# Reading an antibody interface on ecotin

The surface of ecotin that this antibody covers is a patch of strands and neighboring loops. It presents a lysine and two arginines, a methionine and a histidine, and several glycines and alanines that leave the backbone accessible.

Ecotin sequence: MQASIQNRIFFGLVVLWSTTVLEPLRAIPRMDLNDYPQPIAGHQRWVIQLPGLLAKSSDPGLSTNAVDWRVQLIVGRTIQLVCNQYHLAGQGLRMERFQGAEQRMLYSVAGAVKVMSTRMVCPPDEPKRESFLVLGSKPYLVPYNASFPIVVDVPDGLEVRWRLWKAEITQREAIKL

Starting antibody Fv: VH: QVQLQESGPGLVKPSETLSLTCTVSGFSSSLYFDTWVRQAPGKGLEWLGVISSKGLGLYNTPFTSRLTISVDTSKNQFSLKLSSVTAADTAVYYCARSDMDGNVHWGQGTLVTVSS VL: EIVLTQSPDFQSVTPKEKVTITCRASQSAYAALHWYQQKPDQSPKLLIKHVSVLASGIPSRFSGSGSGTDFTLTINSLEAEDAATYYCQQDWDMPWTFGQGTKLEIK

The two are predicted to dock like this:
Amino acid sequence: MQASIQNRIFFGLVVLWSTTVLEPLRAIPRMDLNDYPQPIAGHQRWVIQLPGLLAKSSDPGLSTNAVDWRVQLIVGRTIQLVCNQYHLAGQGLRMERFQGAEQRMLYSVAGAVKVMSTRMVCPPDEPKRESFLVLGSKPYLVPYNASFPIVVDVPDGLEVRWRLWKAEITQREAIKL
Amino acid sequence: QVQLQESGPGLVKPSETLSLTCTVSGFSSSLYFDTWVRQAPGKGLEWLGVISSKGLGLYNTPFTSRLTISVDTSKNQFSLKLSSVTAADTAVYYCARSDMDGNVHWGQGTLVTVSS
Amino acid sequence: EIVLTQSPDFQSVTPKEKVTITCRASQSAYAALHWYQQKPDQSPKLLIKHVSVLASGIPSRFSGSGSGTDFTLTINSLEAEDAATYYCQQDWDMPWTFGQGTKLEIK
């Protein structure tokens, strides 16, 4: 009789211990930006919160391992253009270092960004169209880590976009010479 | 210690081409913007055009057909050519170079008079 | 094209007074709005870049504020040497433009 009561008490404590397992790990990581240095004047902070639960890929040829994924950071602005070729002139994205930065991802475009173009006389009837100009000549890729937000500071008026790159599962052998 | 100096003729005949060169010293960045601005006597500042260190740029709309701005990075110079000038083109011409942090360095300006 | 309209065009001011000059943009220039001082027979001089950042060597009596389409240059306790023409300038959109200027004179 007393052994069953003690077992019920121990089961109660185990249940209380099990209920204190603290399963917050399935929640999207909390966005705590207090440790980040403030953006410089004239810059706007953008935040990317990656999914904590990975969306399933419909392509079976792509890796489902986050170490094989990259996040492309895309900084740009939309302009109206006619017949000239336009680009953004400026310093590209860089990772910022600060105290405790080993796991924190802060990126910035440090300087001014200007719209530049070729010099053509456009036909007077040439229609205008919208185009999203991207800063930089190469994709800026960073590791996929859903545990921390990606913080990007850019000059006000620019916008930050992102997309994923996912590696194929299959490796192919190069030709040995 | 960045210095800009405009050079070129101070007198240009109507219908001819105004040509100026800006020589830059003491500037160490490889990425910059070179600008020409003018000011007619008693008037405000008028932006003429800009060229990047990579050779692309824009001109103010009234000057699209008459104005050429060039950069020579090896000589640390940039130039302005304004064709078919009239008395309305009489002004002080300033060159300027800006860095990517928004700092701007100006030449002293040179008066160009368009007169017969 | 972003048109910059300054106010006033002209102001005669007693030394030590506070001066406010406004610049209104026809469409947003975001933070790509700058202020220049030009004294008689001199080149323009950058005072404030990116709305509110003092350029190197500029006295702290100068300040800038605003956002979007409405911007302000303030001179807090005018000095005699501040007699000049002041221009706002935007480089957000091509063509880059200047305001028409505000001339300050000392009484």

Every structure and binding outcome here is a computer prediction, not a measurement. Antibody residues are marked HC (heavy chain) or LC (light chain), and unmarked residues belong to ecotin. Numbering runs sequentially along each chain. Each variant is built on, and compared with, the best design so far, called the working design.

## HC Ser52 to Gly and HC Tyr59 to Ala

In CDR-H2, HC Ser52 grazes Met116 and HC Tyr59 rests against Arg119. Should glycine and alanine at these positions go into the affinity-maturation round? They are optional; predicted binding seems unaffected, and the working design stays.

Neither new residue keeps a steady contact, while LC Met94 gains one with Met116. The two original side chains appear dispensable here.

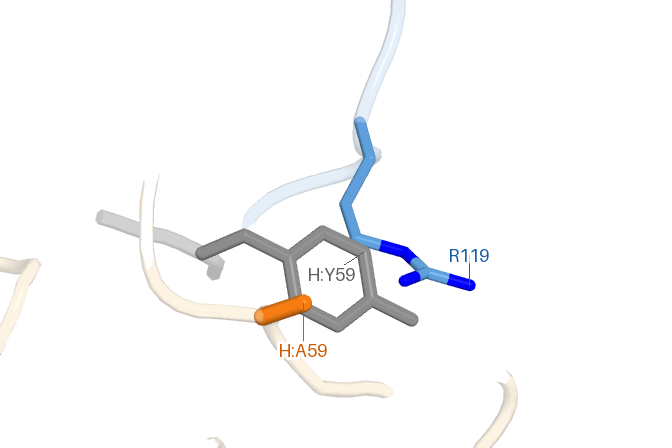
HC Tyr59 to Ala beside Arg119, with the old side chain gray, the new one orange and ecotin residues blue. Dashes in these pictures mark polar contacts in a single prediction; the description keeps to bonds found in a majority of the models.

## HC Tyr59 to Phe

This mutation removes only the hydroxyl from the ring lying against Arg119. Does it reduce binding? No, modelled binding holds, though the mutation is not carried forward.

The phenylalanine has no lasting contact with ecotin, which suggests that packing here contributes little.

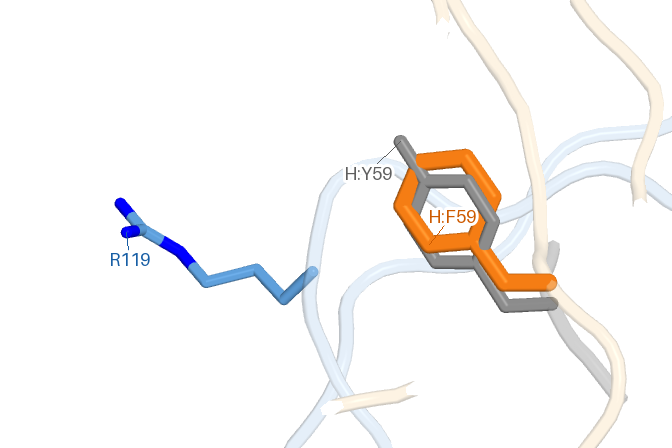
HC Tyr59 to Phe beside Arg119.

## HC Met100 to Gly and LC Asp91 to Gly

HC Met100 in CDR-H3 touches Gly90 and shares a backbone hydrogen bond with Ala112, while LC Asp91 in CDR-L3 forms a salt bridge with Lys114. What is the verdict on glycine at both? Unfavorable: predicted binding is far weaker.

No reliable placement of the antibody emerges. Lost packing, lost charge pairing and more flexible loops could each contribute.

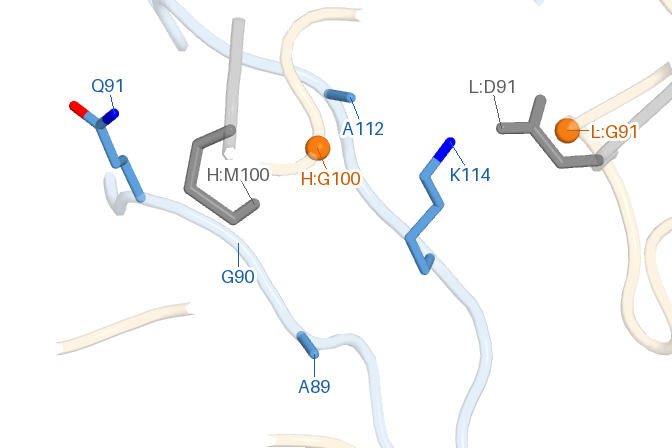
HC Met100 to Gly and LC Asp91 to Gly, overlaid on the earlier pose with Ala89, Gly90, Gln91, Ala112 and Lys114.

## HC Gly57 to Thr

HC Gly57 in CDR-H2 makes a backbone-to-backbone hydrogen bond with Ser117. Should threonine go forward? Yes; it is predicted to boost binding, and it joins the working design.

The hydrogen bond persists, HC Leu56 now reaches Met116, and HC Leu58 leaves Ser117. Threonine favors an extended backbone, so it may steady this segment against ecotin's strand.

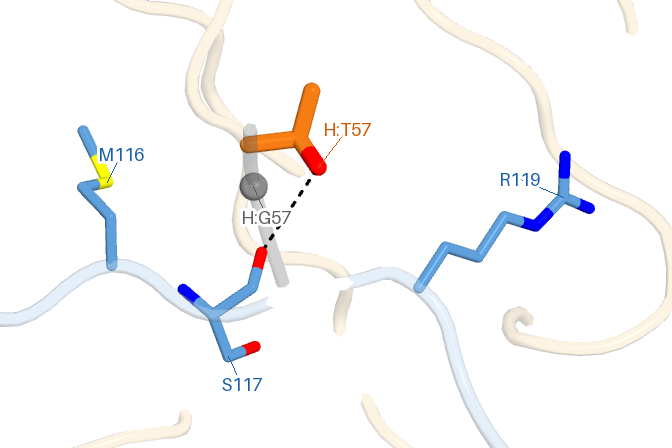
HC Gly57 to Thr with Met116, Ser117 and Arg119.

## HC Met100 to Gly and LC Tyr30 to Asn

HC Met100 lies against Gly90 and Gln91 and bonds to Ala112, while LC Tyr30 in CDR-L1 covers Asp156 and Gly157. Does shrinking both reduce binding? Yes, computed binding falls sharply.

The resulting complex is too uncertain to read. Both mutations plausibly remove packing against ecotin's loops, but their effects cannot be separated.

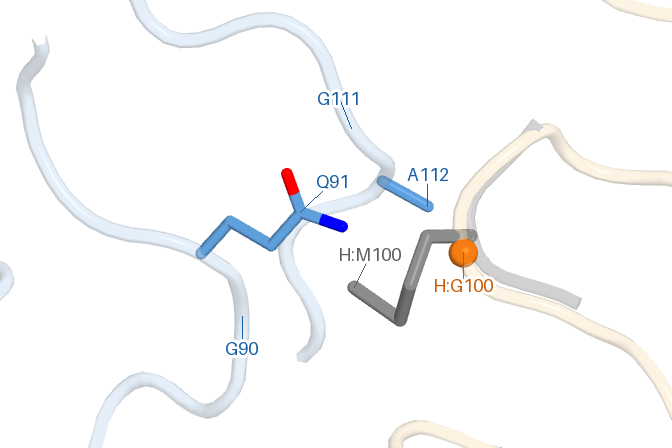
HC Met100 to Gly with Gly90, Gln91, Gly111 and Ala112.

## LC Asp93 to Tyr

LC Asp93 in CDR-L3 forms a salt bridge with Arg77. How does tyrosine fare in its place? Unfavorably: binding is expected to be much weaker.

The variant has no dependable binding geometry. This single mutation probably costs so much because a bulky, neutral ring cannot replace a carboxylate's attraction to arginine.

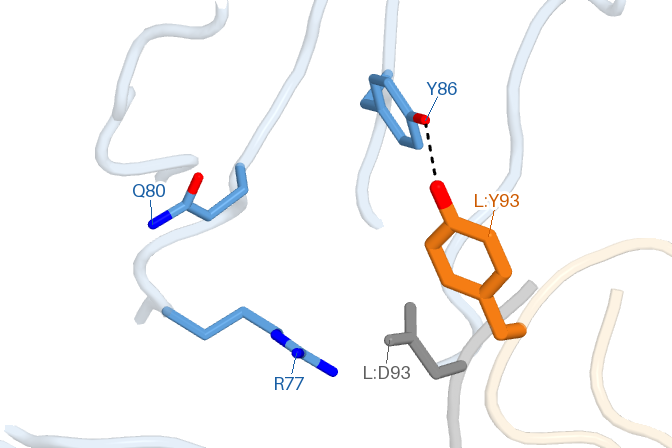
LC Asp93 to Tyr with Arg77, Gln80 and Tyr86.

## HC Phe33 to Gln and HC Tyr59 to Arg

HC Phe33 in CDR-H1 sits against Ala89, Lys114 and Met116, and HC Tyr59 meets Arg119. Do glutamine and arginine belong in the maturation round? No; they seem to undermine predicted binding severely.

The antibody cannot be placed with confidence. Since HC position 59 tolerates alanine and phenylalanine, suspicion falls on losing HC Phe33, although the new arginine could also repel Arg119.

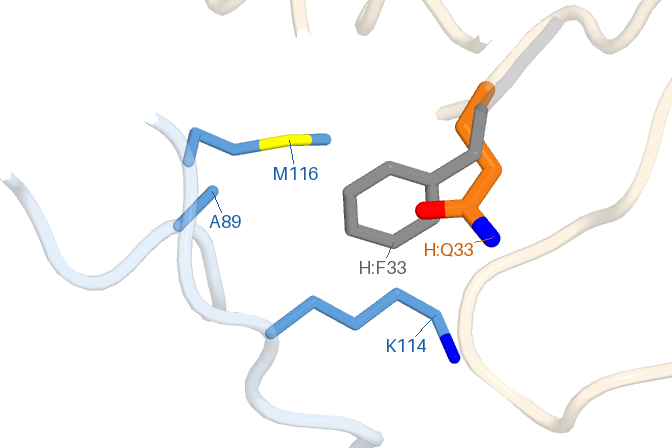
HC Phe33 to Gln, overlaid on the earlier pose with Ala89, Lys114 and Met116.

## LC Asp91 to Glu and LC Trp96 to Glu

Both CDR-L3 residues meet Lys114, LC Asp91 through a salt bridge and LC Trp96 through packing. Do two glutamates reduce binding? No, they increase it in the prediction, and both enter the working design.

Each forms a salt bridge with Lys114, and HC Phe33 adds contact with Ala112. A second negative partner for the lysine is the likely benefit, though neither mutation is tested alone.

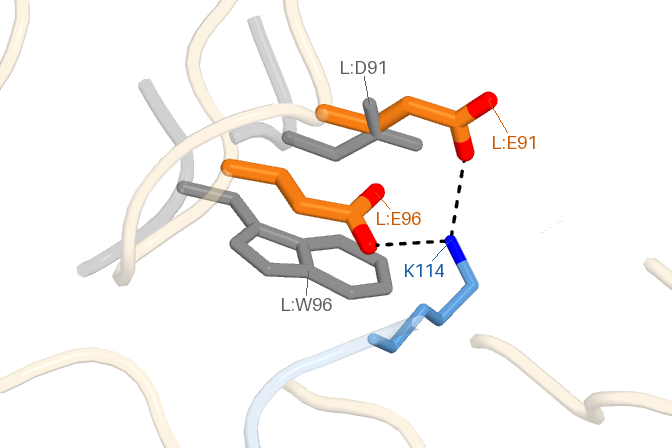
LC Asp91 to Glu and LC Trp96 to Glu around Lys114.

## HC Met100 to Gly and LC Glu91 to Ile

HC Met100 now only brushes Gln91 and the loop from Ala110 to Ala112, while LC Glu91 pairs with Lys114. What is the verdict on glycine and isoleucine? Unfavorable: modelled binding is far weaker.

The glycine hydrogen-bonds to Ala112 through its backbone, but the isoleucine scarcely meets Lys114, and HC Thr68 loses its hydrogen bond to Arg119. The missing salt bridge is a likely cause, perhaps compounded by losing methionine.

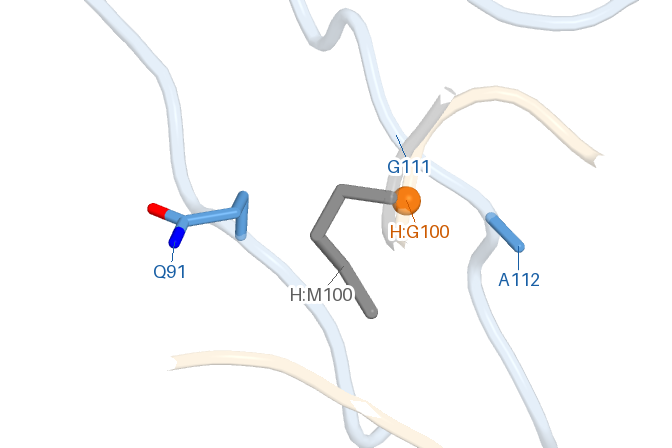
HC Met100 to Gly with Gln91, Gly111 and Ala112.

## HC Phe33 to Leu and LC Trp92 to Ser

HC Phe33 contacts Ala89, Ala112, Lys114 and Met116. LC Trp92 in CDR-L3 lies against Arg77, Gly157 and Leu158, and its backbone hydrogen-bonds to Arg77. Should the smaller residues go forward? No; they are expected to undermine binding badly.

No trustworthy complex results. Removing two aromatic rings may leave gaps that leucine and serine cannot fill.

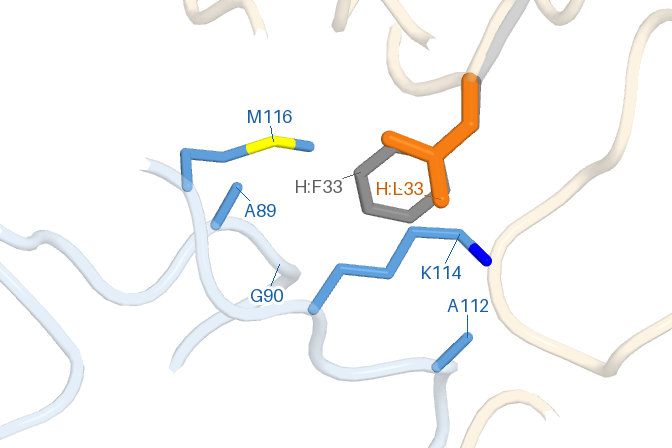
HC Phe33 to Leu, overlaid on the earlier pose with Ala89, Gly90, Ala112, Lys114 and Met116.

## HC Phe33 to Leu and LC Tyr30 to Arg

This variant replaces the same ring beside Lys114 and Met116, together with the tyrosine over Asp156 and Gly157. Does it reduce binding? Yes, predicted binding drops steeply.

The arrangement is again uncertain. Any attraction between the arginine and Asp156 apparently fails to compensate. HC Phe33 is a recurring suspect, but always with a second mutation.

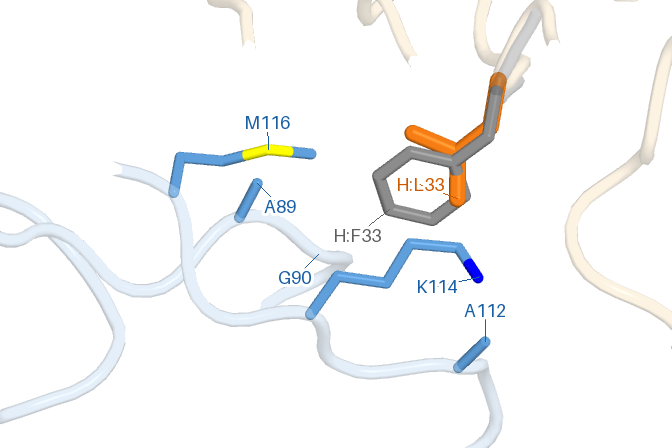
HC Phe33 to Leu, placed on the earlier pose near Ala89, Gly90, Ala112, Lys114 and Met116.

## HC Leu56 to Glu and HC Leu58 to Asn

Both CDR-H2 leucines touch Met116, and HC Leu56 also meets His87. What is the verdict on making them polar? Favorable: computed binding is stronger, and the working design takes both.

HC Glu56 hydrogen-bonds to His87 and HC Asn58 to the backbone of Val115, with the earlier packing retained. HC Val50 and LC Met94 also gain contact with Lys114, and LC His50 with Gly111. The pair probably helps by adding hydrogen bonds without uncovering Met116.

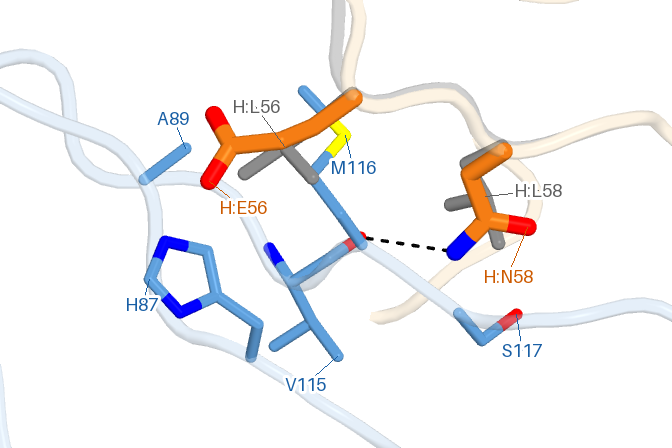
HC Leu56 to Glu and HC Leu58 to Asn with His87, Ala89, Val115, Met116 and Ser117.

## HC Leu31 to Ala

HC Leu31 in CDR-H1 leans on Gln91. Should alanine enter the maturation round? It is optional; modelled binding seems unchanged, and leucine stays.

Alanine makes no steady contact, so this patch of packing appears to be worth little.

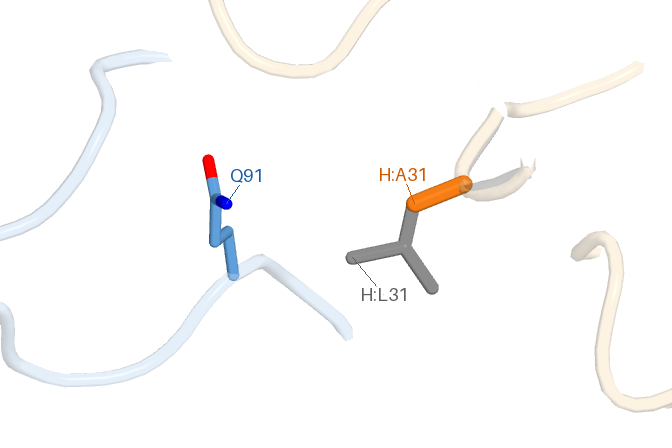
HC Leu31 to Ala beside Gln91.

## HC Ser52 to Asp and HC Asp101 to Ser

HC Ser52 lightly touches Met116, while HC Asp101 in CDR-H3 skims Arg94 and Ala110 through Ala112. Does exchanging them reduce binding? No, predicted binding holds, and the working design is unchanged.

The new aspartate settles against Met116, and the serine just reaches Ala112. Both positions seem permissive, though opposing effects could cancel.

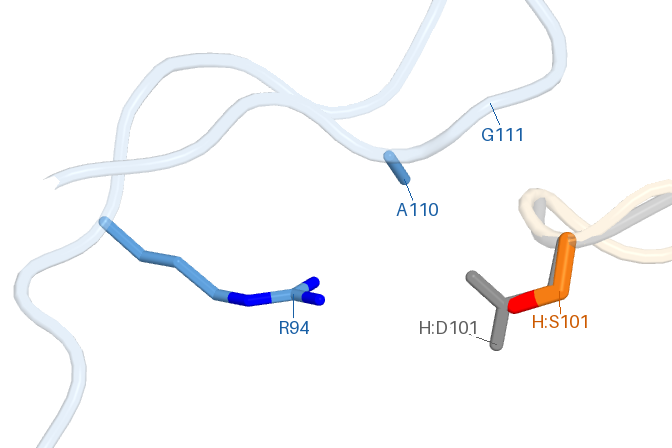
HC Asp101 to Ser with Arg94, Ala110 and Gly111.

## HC Tyr59 to Leu and HC Asp99 to Ala

HC Tyr59 rests on Arg119, and HC Asp99 in CDR-H3 grazes Ala112. How do leucine and alanine fare? Unfavorably: expected binding is weaker.

Leucine still meets Arg119, but that arginine loses its packing with HC Thr64 and its hydrogen bond with HC Thr68, both in the framework. Alanine has no stable contact, and HC Met100 trades packing on Gly90 for Gly111. Either disturbance could explain the decline.

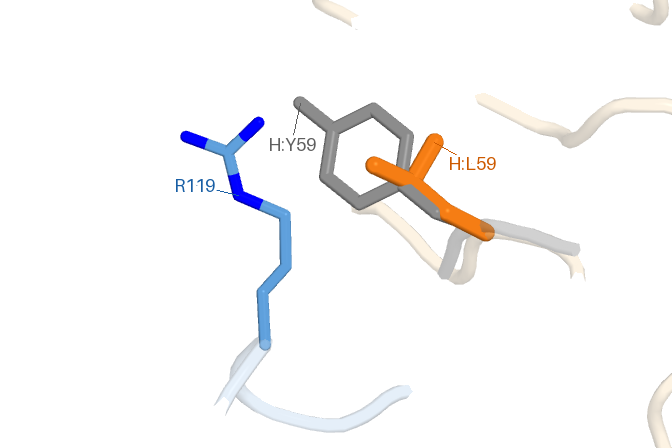
HC Tyr59 to Leu beside Arg119.

## HC Met100 to Gly and LC Glu96 to Leu

HC Met100 covers Gly90 and Gln91 and shares backbone hydrogen bonds with Gly111 and Ala112, while LC Glu96 pairs with Lys114. Should glycine and leucine go forward? No; they seem to weaken computed binding greatly.

Glycine keeps the Ala112 bond, but leucine hardly reaches Lys114. Once more a salt bridge and the methionine disappear together, and either loss may be responsible.

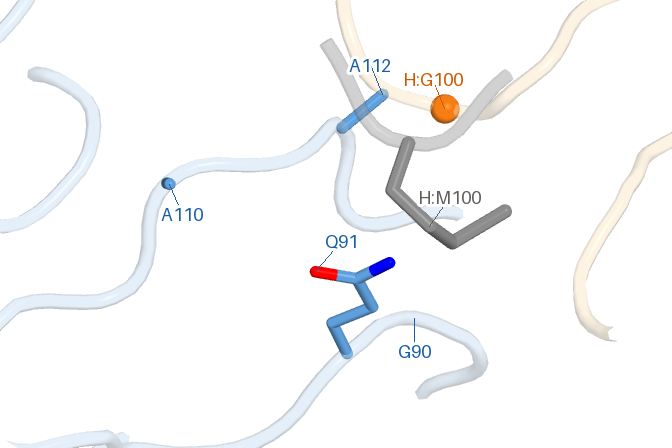
HC Met100 to Gly with Gly90, Gln91, Ala110 and Ala112.

## LC Met94 to Asn

LC Met94 in CDR-L3 lies along Lys114 and Val115. Does asparagine reduce binding? Yes, it lowers predicted binding, so methionine stays.

Asparagine holds no consistent contact, probably because it is too short and polar to cover that surface.

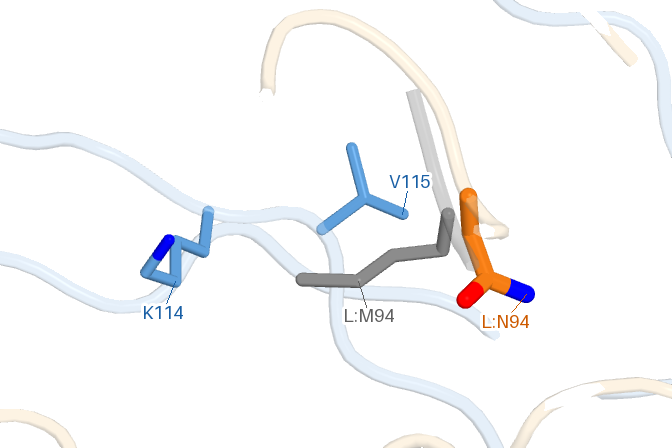
LC Met94 to Asn with Lys114 and Val115.

## What ecotin asks of a binder

The best design overall carries HC Leu56 to Glu, HC Gly57 to Thr, HC Leu58 to Asn, LC Asp91 to Glu and LC Trp96 to Glu. It is predicted to bind far better than the starting antibody, with a confidently modelled interface.

Final antibody Fv: VH: QVQLQESGPGLVKPSETLSLTCTVSGFSSSLYFDTWVRQAPGKGLEWLGVISSKGETNYNTPFTSRLTISVDTSKNQFSLKLSSVTAADTAVYYCARSDMDGNVHWGQGTLVTVSS VL: EIVLTQSPDFQSVTPKEKVTITCRASQSAYAALHWYQQKPDQSPKLLIKHVSVLASGIPSRFSGSGSGTDFTLTINSLEAEDAATYYCQQEWDMPETFGQGTKLEIK

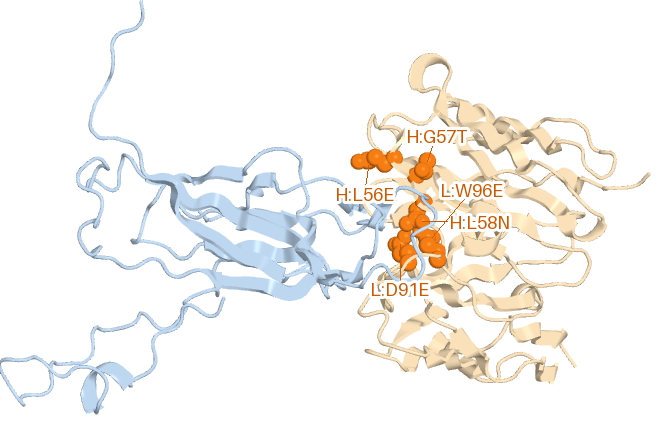
The whole final complex, with ecotin pale blue, the antibody pale orange and side chains that differ from the start as orange spheres.

The predictions favor acidic partners for two of ecotin's positive charges: glutamates at LC 91 and LC 96 for Lys114, and aspartate at LC 93 for Arg77. In CDR-H2 they favor threonine at HC 57, paired with Ser117's backbone, between polar residues at HC 56 and HC 58 that bond to His87 and Val115 while still covering Met116.

They also favor a long, nonpolar side chain at LC 94. Keeping the aromatic HC Phe33, LC Tyr30 and LC Trp92, along with HC Met100, looks prudent, although that evidence comes entirely from paired mutations. HC 31, HC 52 and HC 101 appear more forgiving, and HC 59 accepts alanine or phenylalanine. The changes to avoid, by these predictions, are neutralizing the CDR-L3 acids, trimming the large packing residues and disturbing the framework's hold on Arg119.